Designing a nanobody against a bacterial DUF5667 domain-containing protein

Target sequence: MKRFRKLLLASLALLFLASLAHGQTIQKDYLSNLEADKIRDAETPNERIKLFLTFADDRLKKFQYELDHPSQTRHSEILNYLMNSYIGCVDDASDLIQEGIEKQQNIRAGIDLMSNKAKEFLEILKKISADAKEIEIYKFNLDDAIEGTQDAISDAEKAKKNVAPAPTRRKN

Starting nanobody: QVQLVESGGGLVQPRGSLRLSCAASGFTLKYYSVSWYRQAPGKEREMVSTISIRGSRTNYSDSVKGRFTISRDNAKNTVYLHMNSLKPEDTAVYYCNADYRPGGPWGQGTQVTVSS

Here is the predicted structure of the unmutated complex.
């Protein structure tokens, strides 16, 4: 029963409980309380972008772990929750980039980080798709996450053209 | 409280149209895929349509393809099922569900009755 998956079940129970506790507000309720505190406490948009990309990476690692070590209950729900939480984090980082462009904020570091990290995420997602392990359970959400990750890469590359580079542009 | 509320059902003539709404309160729908299901008397609940978290992917059961359209309006925290060319066999209670969390909420459902 739950005993041979104790460590995973404890980790997923914490995610589940933190999500439930957070579900009474209309905001990023897929974040744990600790993660939400980190986002709130961040001082700059670049720090928030980095945090969201860190959380996205965490969700992919947890997805791969659950895929290799299936929980005894709700395995399919856990896989799809983690995939959706992944792309939610990426989309929130993208939203911060778009907001930073509109408000002319200093967000070039966040844009560069998105471009680099989202390419790494895309490679992980493509490997999951190619491995096809239990893919019928999550293919719909995986394909959506792949498309969203590709869009995040494209948008970050476009944003590099709309945001001035670092102030070393003094005639090279 | 975390809630889903379906609305927009009613009695309609064959080949008529309805728009069902799935409104969430206590959580933000934009972070989740949403599915419509239906259950006719004496039958098991069956999937009707699903919309992905980003809204770019949709899926439909064969029985409703070409007649039903799922959409989302994240500003209103709501998902819609636009039902056209309704048939008597579409008569059922319609439910929405979000992949909110394992064991997440179901709504009370909304009755759709297609006469004749």
């Amino acid at each position: 029963m739950k005993r041979f998956r104790k460590l995973l079940l404890a980790s997923l129970a914490l995610l589940f409980l933190a999500s439930l506790a957070h579900g009474q507000t209309i905001q990023k309720d897929y974040l744990s309380n600790l993660e939400a505190d980190k986002i709130r406490d961040a001082e700059t948009p670049n720090e928030r972008i980095k945090l969201f990309l860190t959380f996205a990476d965490d969700r992919l690692k947890k997805f791969q772990y659950e895929l290799d070590h299936p929980s005894q209950t709700r395995h399919s729900e856990i896989l799809n929750y983690l995939m959706n939480s992944y792309i939610g984090c990426v989309d929130d980082a993208s939203d911060l980039i778009q907001e930073g462009i509109e408000k002319q904020q200093n967000i070039r570091a966040g844009i560069d980080l998105m471009s680099n990290k989202a390419k790494e995420f895309l490679e992980i997602l493509k490997k999951i798709s190619a491995d096809a392990k239990e893919i019928e359970i999550y293919k719909f959400n995986l394909d959506d996450a792949i498309e969203g990750t590709q869009d995040a890469i494209s948008d970050a590359e476009k944003a590099k053209k709309n945001v001035a580079p670092a102030p070393t542009r003094r005639k090279n | 409280q975390v809630q889903l509320v379906e609305s927009g059902g009613g009695l309609v003539q064959p080949r008529g149209s309805l728009r069902l709404s799935c409104a969430a309160s206590g959580f933000t729908l934009k972070y989740y895929s949403v599915s419509w299901y239906r259950q006719a008397p004496g039958k098991e609940r069956e999937m009707v349509s699903t919309i992905s978290i980003r809204g770019s992917r949709t899926n439909y059961s064969d029985s409703v393809k070409g007649r039903f359209t799922i959409s989302r309006d994240n500003a209103k925290n709501t998902v819609y099922l636009h039902m056209n060319s309704l048939k008597p066999e579409d008569t059922a209670v319609y439910y929405c569900n979000a992949d909110y969390r394992p064991g997440g909420p179901w709504g009370q459902g909304t009755q759709v009755t297609v006469s004749s």

The site on the DUF5667 domain-containing protein combined a loop at K28–L31 with a helical surface bearing aromatic Y81 and F140, polar N84 and N141, and acids such as E77, D91, D144 and E147. The binder's CDR1 lay against the loop, its CDR2 reached from target D91 to F140, and its CDR3 from target D29 to E77. Residues are numbered sequentially along each chain rather than by an antibody scheme. All structures and binding outcomes here were computed, not measured.

Trial 1 made the replacement Y100→F in CDR3, and predicted binding stayed about the same. The tyrosine had rested against target D29, whereas the phenylalanine found no lasting partner. Hydrogen bonds from binder Y31 to target D92 and from binder R101 to the target D29 backbone also went, at little apparent cost. The starting design remained the current lead.

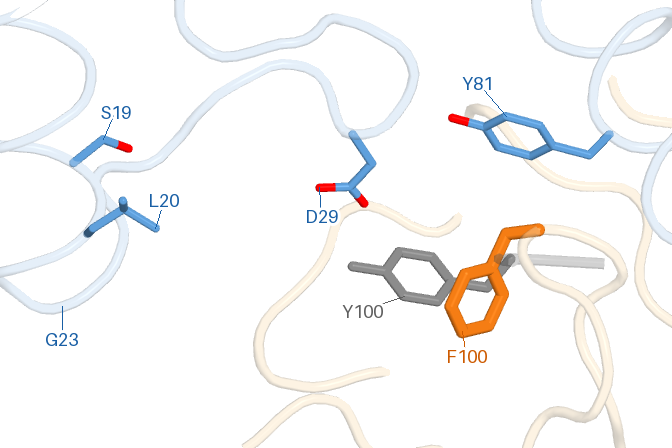
Binder Y100→F near target L20, D29 and Y81, with the old side chain gray, the new one orange and target residues blue. Throughout, dashed lines are the polar contacts of just the one model drawn; the description keeps to bonds found in a majority of the models.

In trial 2, F27→L in CDR1 scored level with the current lead and was not kept. Either side chain only grazed target D29, suggesting a peripheral position. Binder D99 gained a hydrogen bond to target N84, while binder R101 lost its bond to the loop.

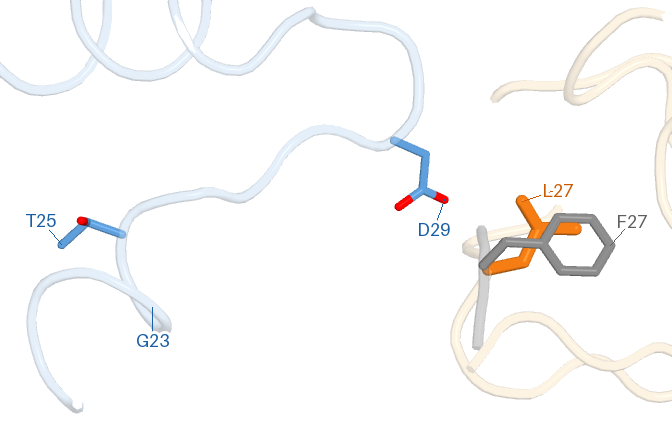
Binder F27→L beside target G23, T25 and D29.

Trial 3 tried S33→Y in CDR1, and predicted affinity fell. The serine had only brushed target N84 and N141. The ring pressed against these and N80, but binder R101 lost its hold on target D29 and Y81. A bulky residue here may have displaced CDR3, and the serine stayed.

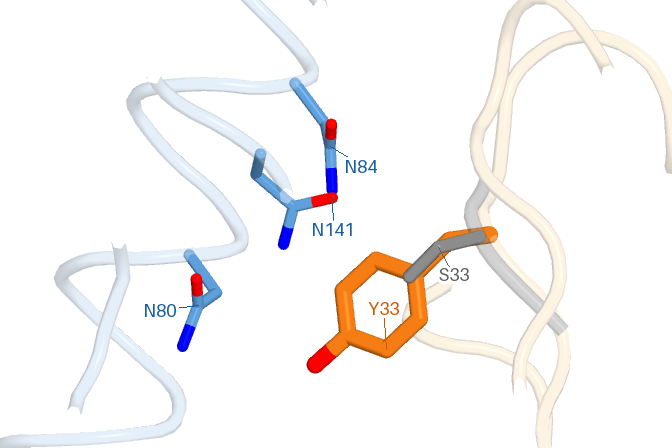
Binder S33→Y among target N80, N84 and N141.

Trial 4 paired I51→Y with R54→L in CDR2 and scored far below the current lead. Binder I51 had hardly reached target F140, but R54 had formed salt bridges with target D91 and D151, which leucine cannot do. The lost charge was a plausible cause, although the variant could not be placed reliably and neither replacement was tested alone.

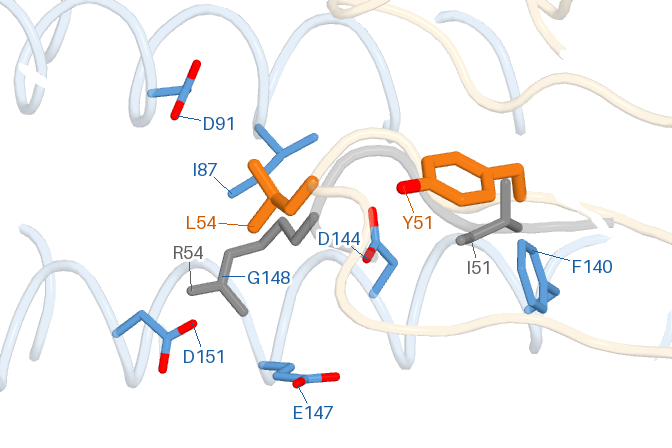
Binder I51→Y and R54→L with target D91, F140, D144 and D151.

With Y31→R in CDR1 and R57→Y in CDR2, trial 5 gave much weaker predicted binding. Binder Y31 had hydrogen-bonded to target K28 and D92 and leaned on Y30. Binder R57 had lain across target F140, D143 and D144 and formed a salt bridge with E147. No dependable pose emerged to show which change mattered.

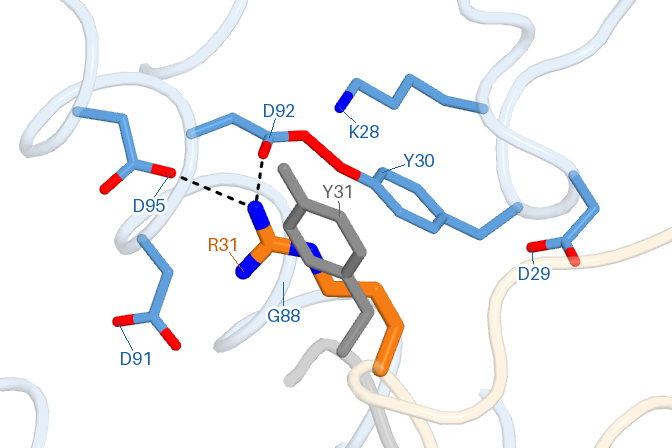
Binder Y31→R near target K28, Y30 and D92.

Trial 6, T58→R in CDR2, left predicted affinity essentially unchanged and was not adopted. Both residues merely skimmed target F140. Extra positive charge seemed to offer nothing where it met no acid.

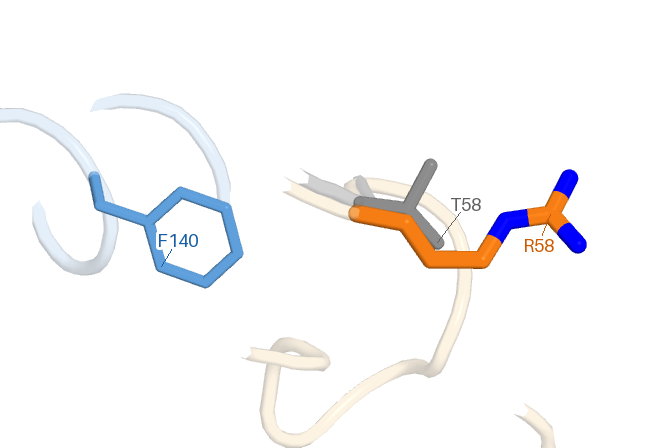
Binder T58→R beside target F140.

Trial 7 combined R57→I in CDR2 with D99→P in CDR3 and was predicted to diminish binding. Isoleucine preserved the packing against target F140, D143 and D144 but gave up the salt bridge to E147. Proline kept only a glancing contact with target N84, and nearby binder R101 and P102 lost contacts with target D29, Y81 and I78. Either the missing charge or a proline-constrained CDR3 could have been responsible.

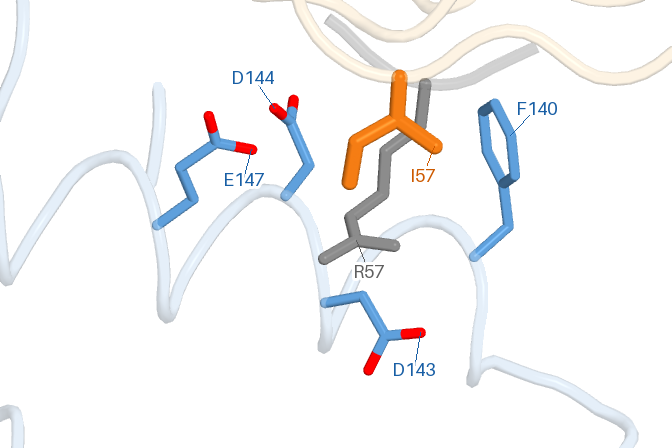
Binder R57→I against target F140, D143, D144 and E147.

In trial 8, F27→S in CDR1 made no real difference to predicted binding. Serine added a hydrogen bond to target D29, but CDR3 lost contacts with target D29, Y81 and I78. Gain and loss may have cancelled, and the current lead stood.

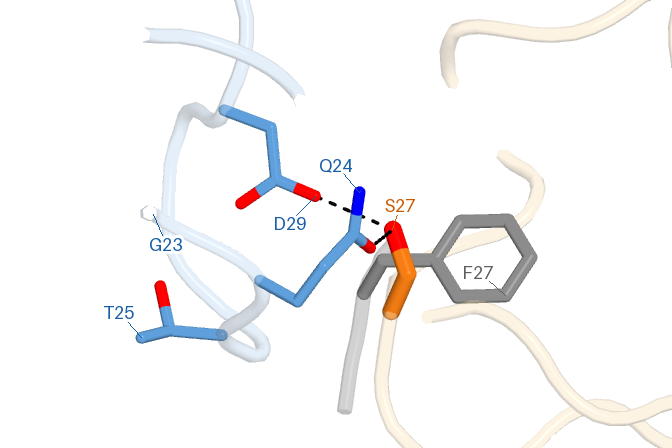
Binder F27→S near target G23, Q24, T25 and D29.

Trial 9 introduced R54→F and R57→F in CDR2, and predicted affinity fell sharply. The arginines had paired with target D91, D151 and E147, and uncharged rings are poor partners for carboxylates. That explanation remained an inference, since the variant had no trustworthy pose.

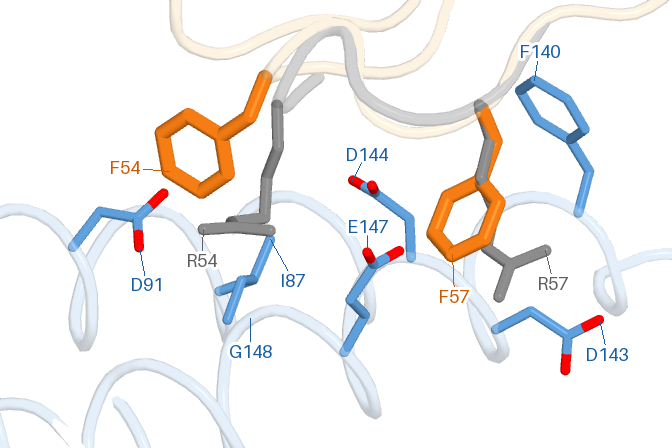
Binder R54→F and R57→F, laid onto the earlier design's pose, with target D91, F140, D144 and E147.

S33→H in CDR1, trial 10, scored far below the current lead. Where serine had sat lightly by target N84 and N141, histidine gave no reliable model of the complex. Both rings tried here were unfavorable, consistent with a tight space, though size alone would not explain why histidine fared worse than tyrosine.

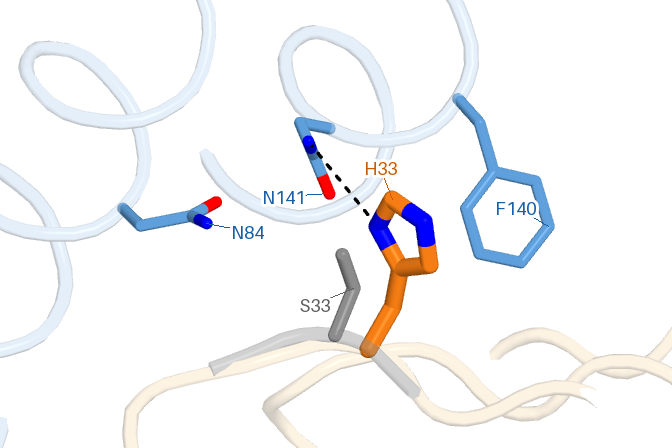
Binder S33→H near target N84, F140 and N141.

Trial 11 joined S33→Y in CDR1 to T50→V in CDR2, and predicted binding was weaker. Valine lay against target F140 as threonine had. The tyrosine met target N80 and N141, and binder R101 again came off target Y81. The resemblance to trial 3 suggested that the tyrosine accounted for the decline.

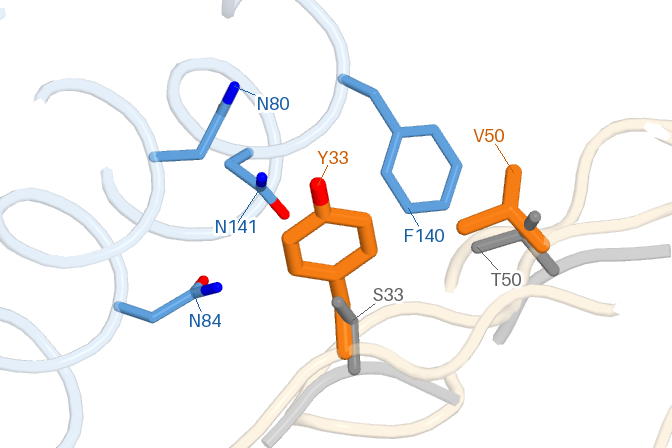
Binder S33→Y and T50→V with target N80, N84, F140 and N141.

For trial 12, Y31→K in CDR1 scored about even with the current lead and was not retained. Lysine still rested on target Y30 and traded the hydrogen bonds to K28 and D92 for a salt bridge with D92, while binder R101 lost its contacts. This tolerance of a positive charge hinted that R57→Y had been the costlier half of trial 5.

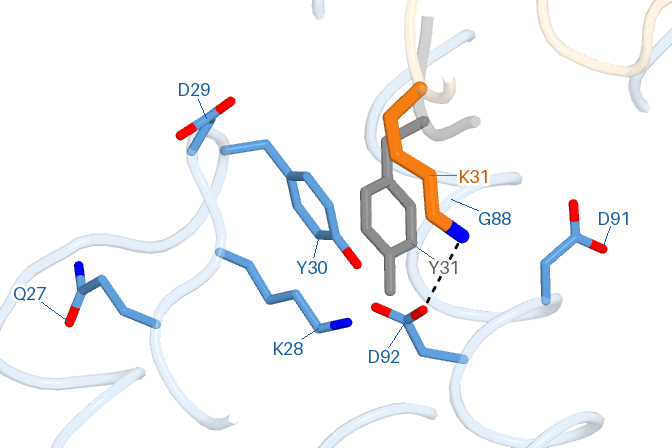
Binder Y31→K beside target K28, Y30 and D92.

Trial 13 made S56→N in CDR2 and G103→S in CDR3, which together lowered predicted affinity. Binder S56 had hydrogen-bonded to target D144 and E147, and the G103 backbone to target E77. Larger residues might have disturbed either spot, but the pose was too uncertain to tell.

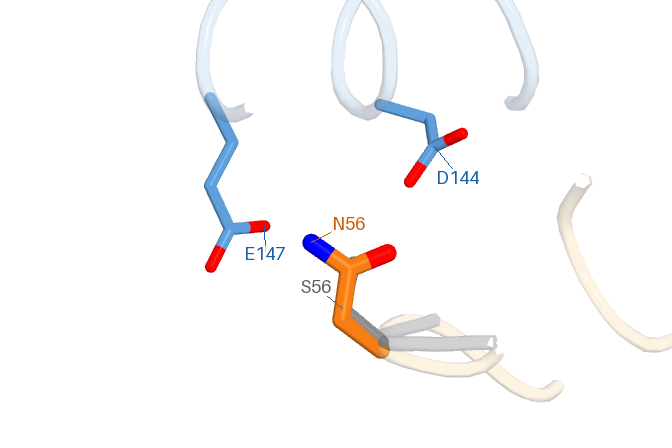
Binder S56→N, laid onto the earlier design's pose, near target D144 and E147.

In trial 14, S52→N in CDR2 was predicted to boost binding greatly. Like serine, asparagine sat against target F140 and D144 and hydrogen-bonded to D144, so the differences lay elsewhere. Binder S33 gained hydrogen bonds to target N84 and N141, and binder D99 settled against target N80. Binder Y31 lost its bond to target D92, and binder R54 its backbone bond and packing with target D144. The longer polar side chain may have reseated the nanobody toward the target's asparagines. This variant became the current lead.

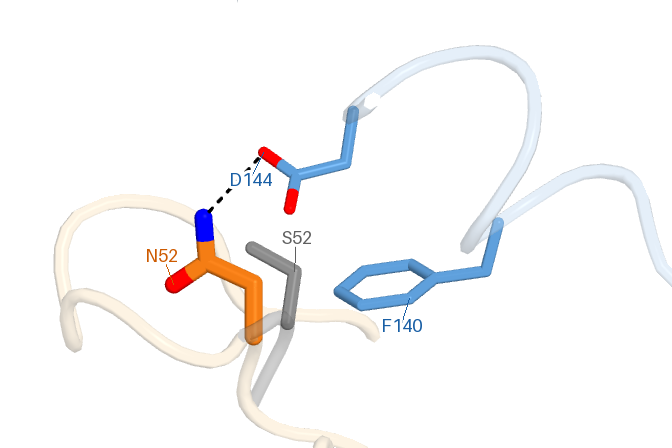
Binder S52→N against target F140 and D144.

Trial 15 put R101→W and P102→H into CDR3, and predicted binding was far weaker. Binder R101 had bonded to the target D29 backbone and leaned on Y81, while binder P102 had nestled among target R74, E77, I78 and Y81. The aromatic rings may not have fitted, but without a credible pose their effects could not be separated.

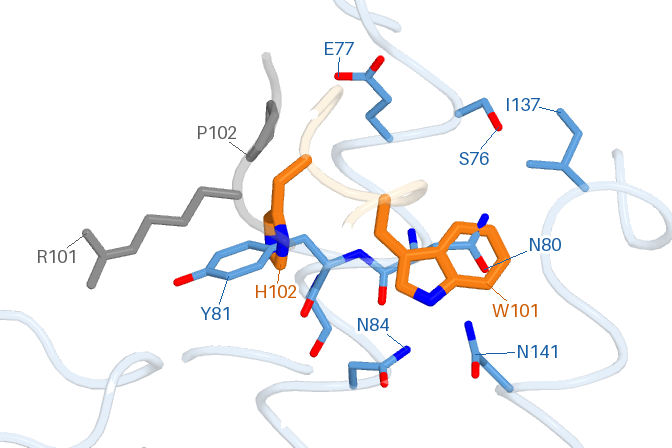
Binder R101→W and P102→H, laid onto the earlier design's pose, with target E77, N80, Y81 and N84.

Trial 16 made R54→K in CDR2, and predicted affinity rose. In the current lead, arginine had formed salt bridges with target D91 and D144; lysine kept only the one to D91. Binder Y32 and R101, however, gained hydrogen bonds to the target backbone at Y30 and L31, respectively. A shorter side chain that kept the charge perhaps allowed a closer fit to the loop. The replacement was carried forward with N52.

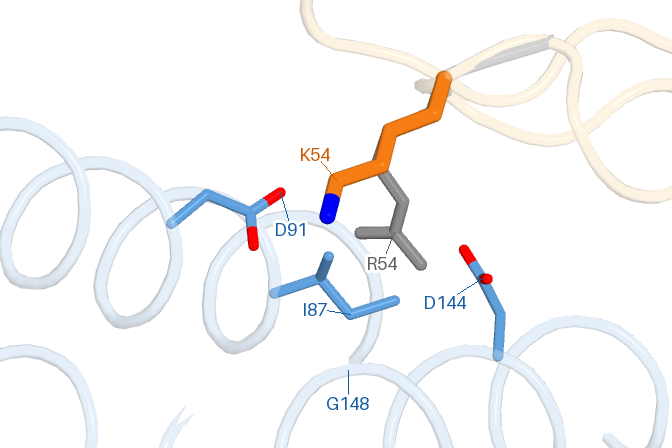
Binder R54→K near target I87, D91, D144 and G148.

With Y100→R in CDR3, trial 17 scored far below the current lead. The tyrosine had by then only grazed target Y81, and arginine made a salt bridge with target D29. Yet binder T28, Y32 and R101 lost hydrogen bonds to target D29, Y30 and L31. The new ion pair apparently came at the expense of a broader grip on the loop.

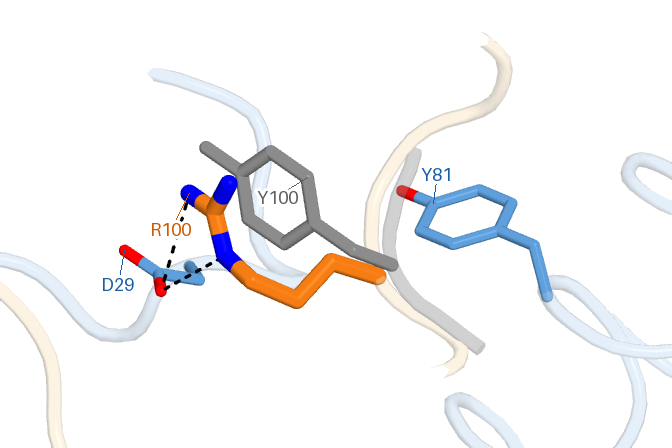
Binder Y100→R with target D29 and Y81.

Trial 18 combined Y32→W in CDR1 with I53→N in CDR2, and predicted binding was stronger. Tryptophan gave up the tyrosine's hydrogen bonds to target D29 and Y30 but still lay against both, and its larger ring also reached Y81 and N84. Asparagine exchanged isoleucine's packing on target N84 and I87 for a hydrogen bond to D91. Binder R101 lost its bond to target L31. Broader aromatic contact or a polar partner for the acid could have supplied the gain, and both replacements were kept.

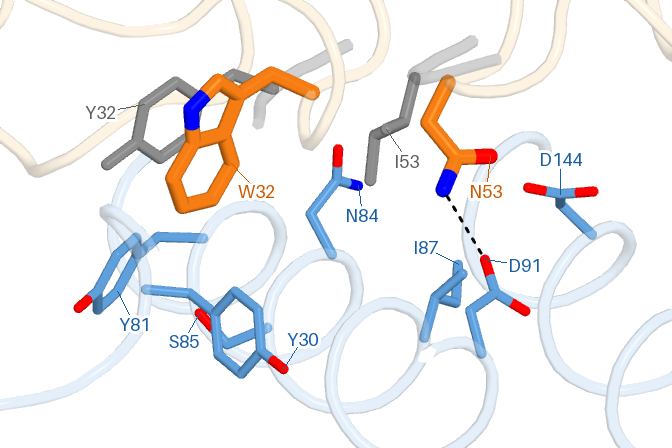
Binder Y32→W and I53→N with target Y30, Y81, N84, I87 and D91.

The best design overall carried Y32→W, S52→N, I53→N and R54→K. It scored far above the starting nanobody, and its interface was predicted with confidence.

Final nanobody: QVQLVESGGGLVQPRGSLRLSCAASGFTLKYWSVSWYRQAPGKEREMVSTINNKGSRTNYSDSVKGRFTISRDNAKNTVYLHMNSLKPEDTAVYYCNADYRPGGPWGQGTQVTVSS

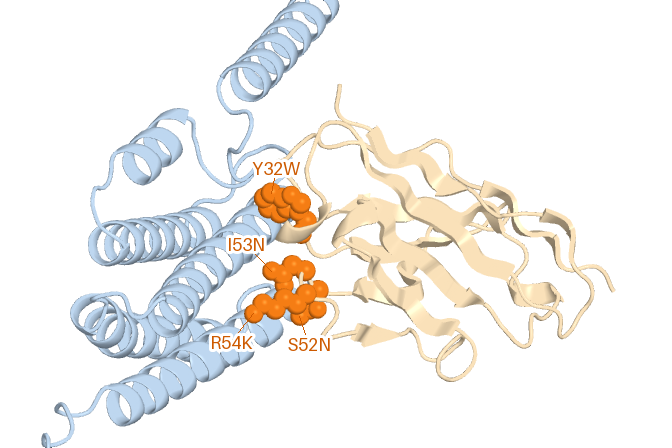
The whole final complex, with the target pale blue, the binder pale orange and the side chains that differ from the start as orange spheres.

Against this target, the predictions favored a polar, positively charged CDR2 facing the acidic helices. Asparagine at binder position 52, beside target F140 and D144, gave the clearest gain. Lysine at 54 paired with target D91, and arginine at 57 with target D144 and E147. Tryptophan at binder 32, spanning the target's loop and helix, and asparagine at 53 were favored as a pair. The modelled interface also rested on a small serine at binder 33, by target N84 and N141, and on binder R101, P102 and G103, across target D29, Y81 and E77.

The predictions disfavored rings at binder 33, arginine at 100, and the combinations that removed the charge at 54 or 57, made 101 and 102 aromatic, or enlarged 56 and 103. Replacements at binder 27 and 58, lysine at 31 and phenylalanine at 100 were tolerated without benefit. A new contact was not enough in itself to raise predicted affinity, and had to be weighed against what changed across the rest of the interface.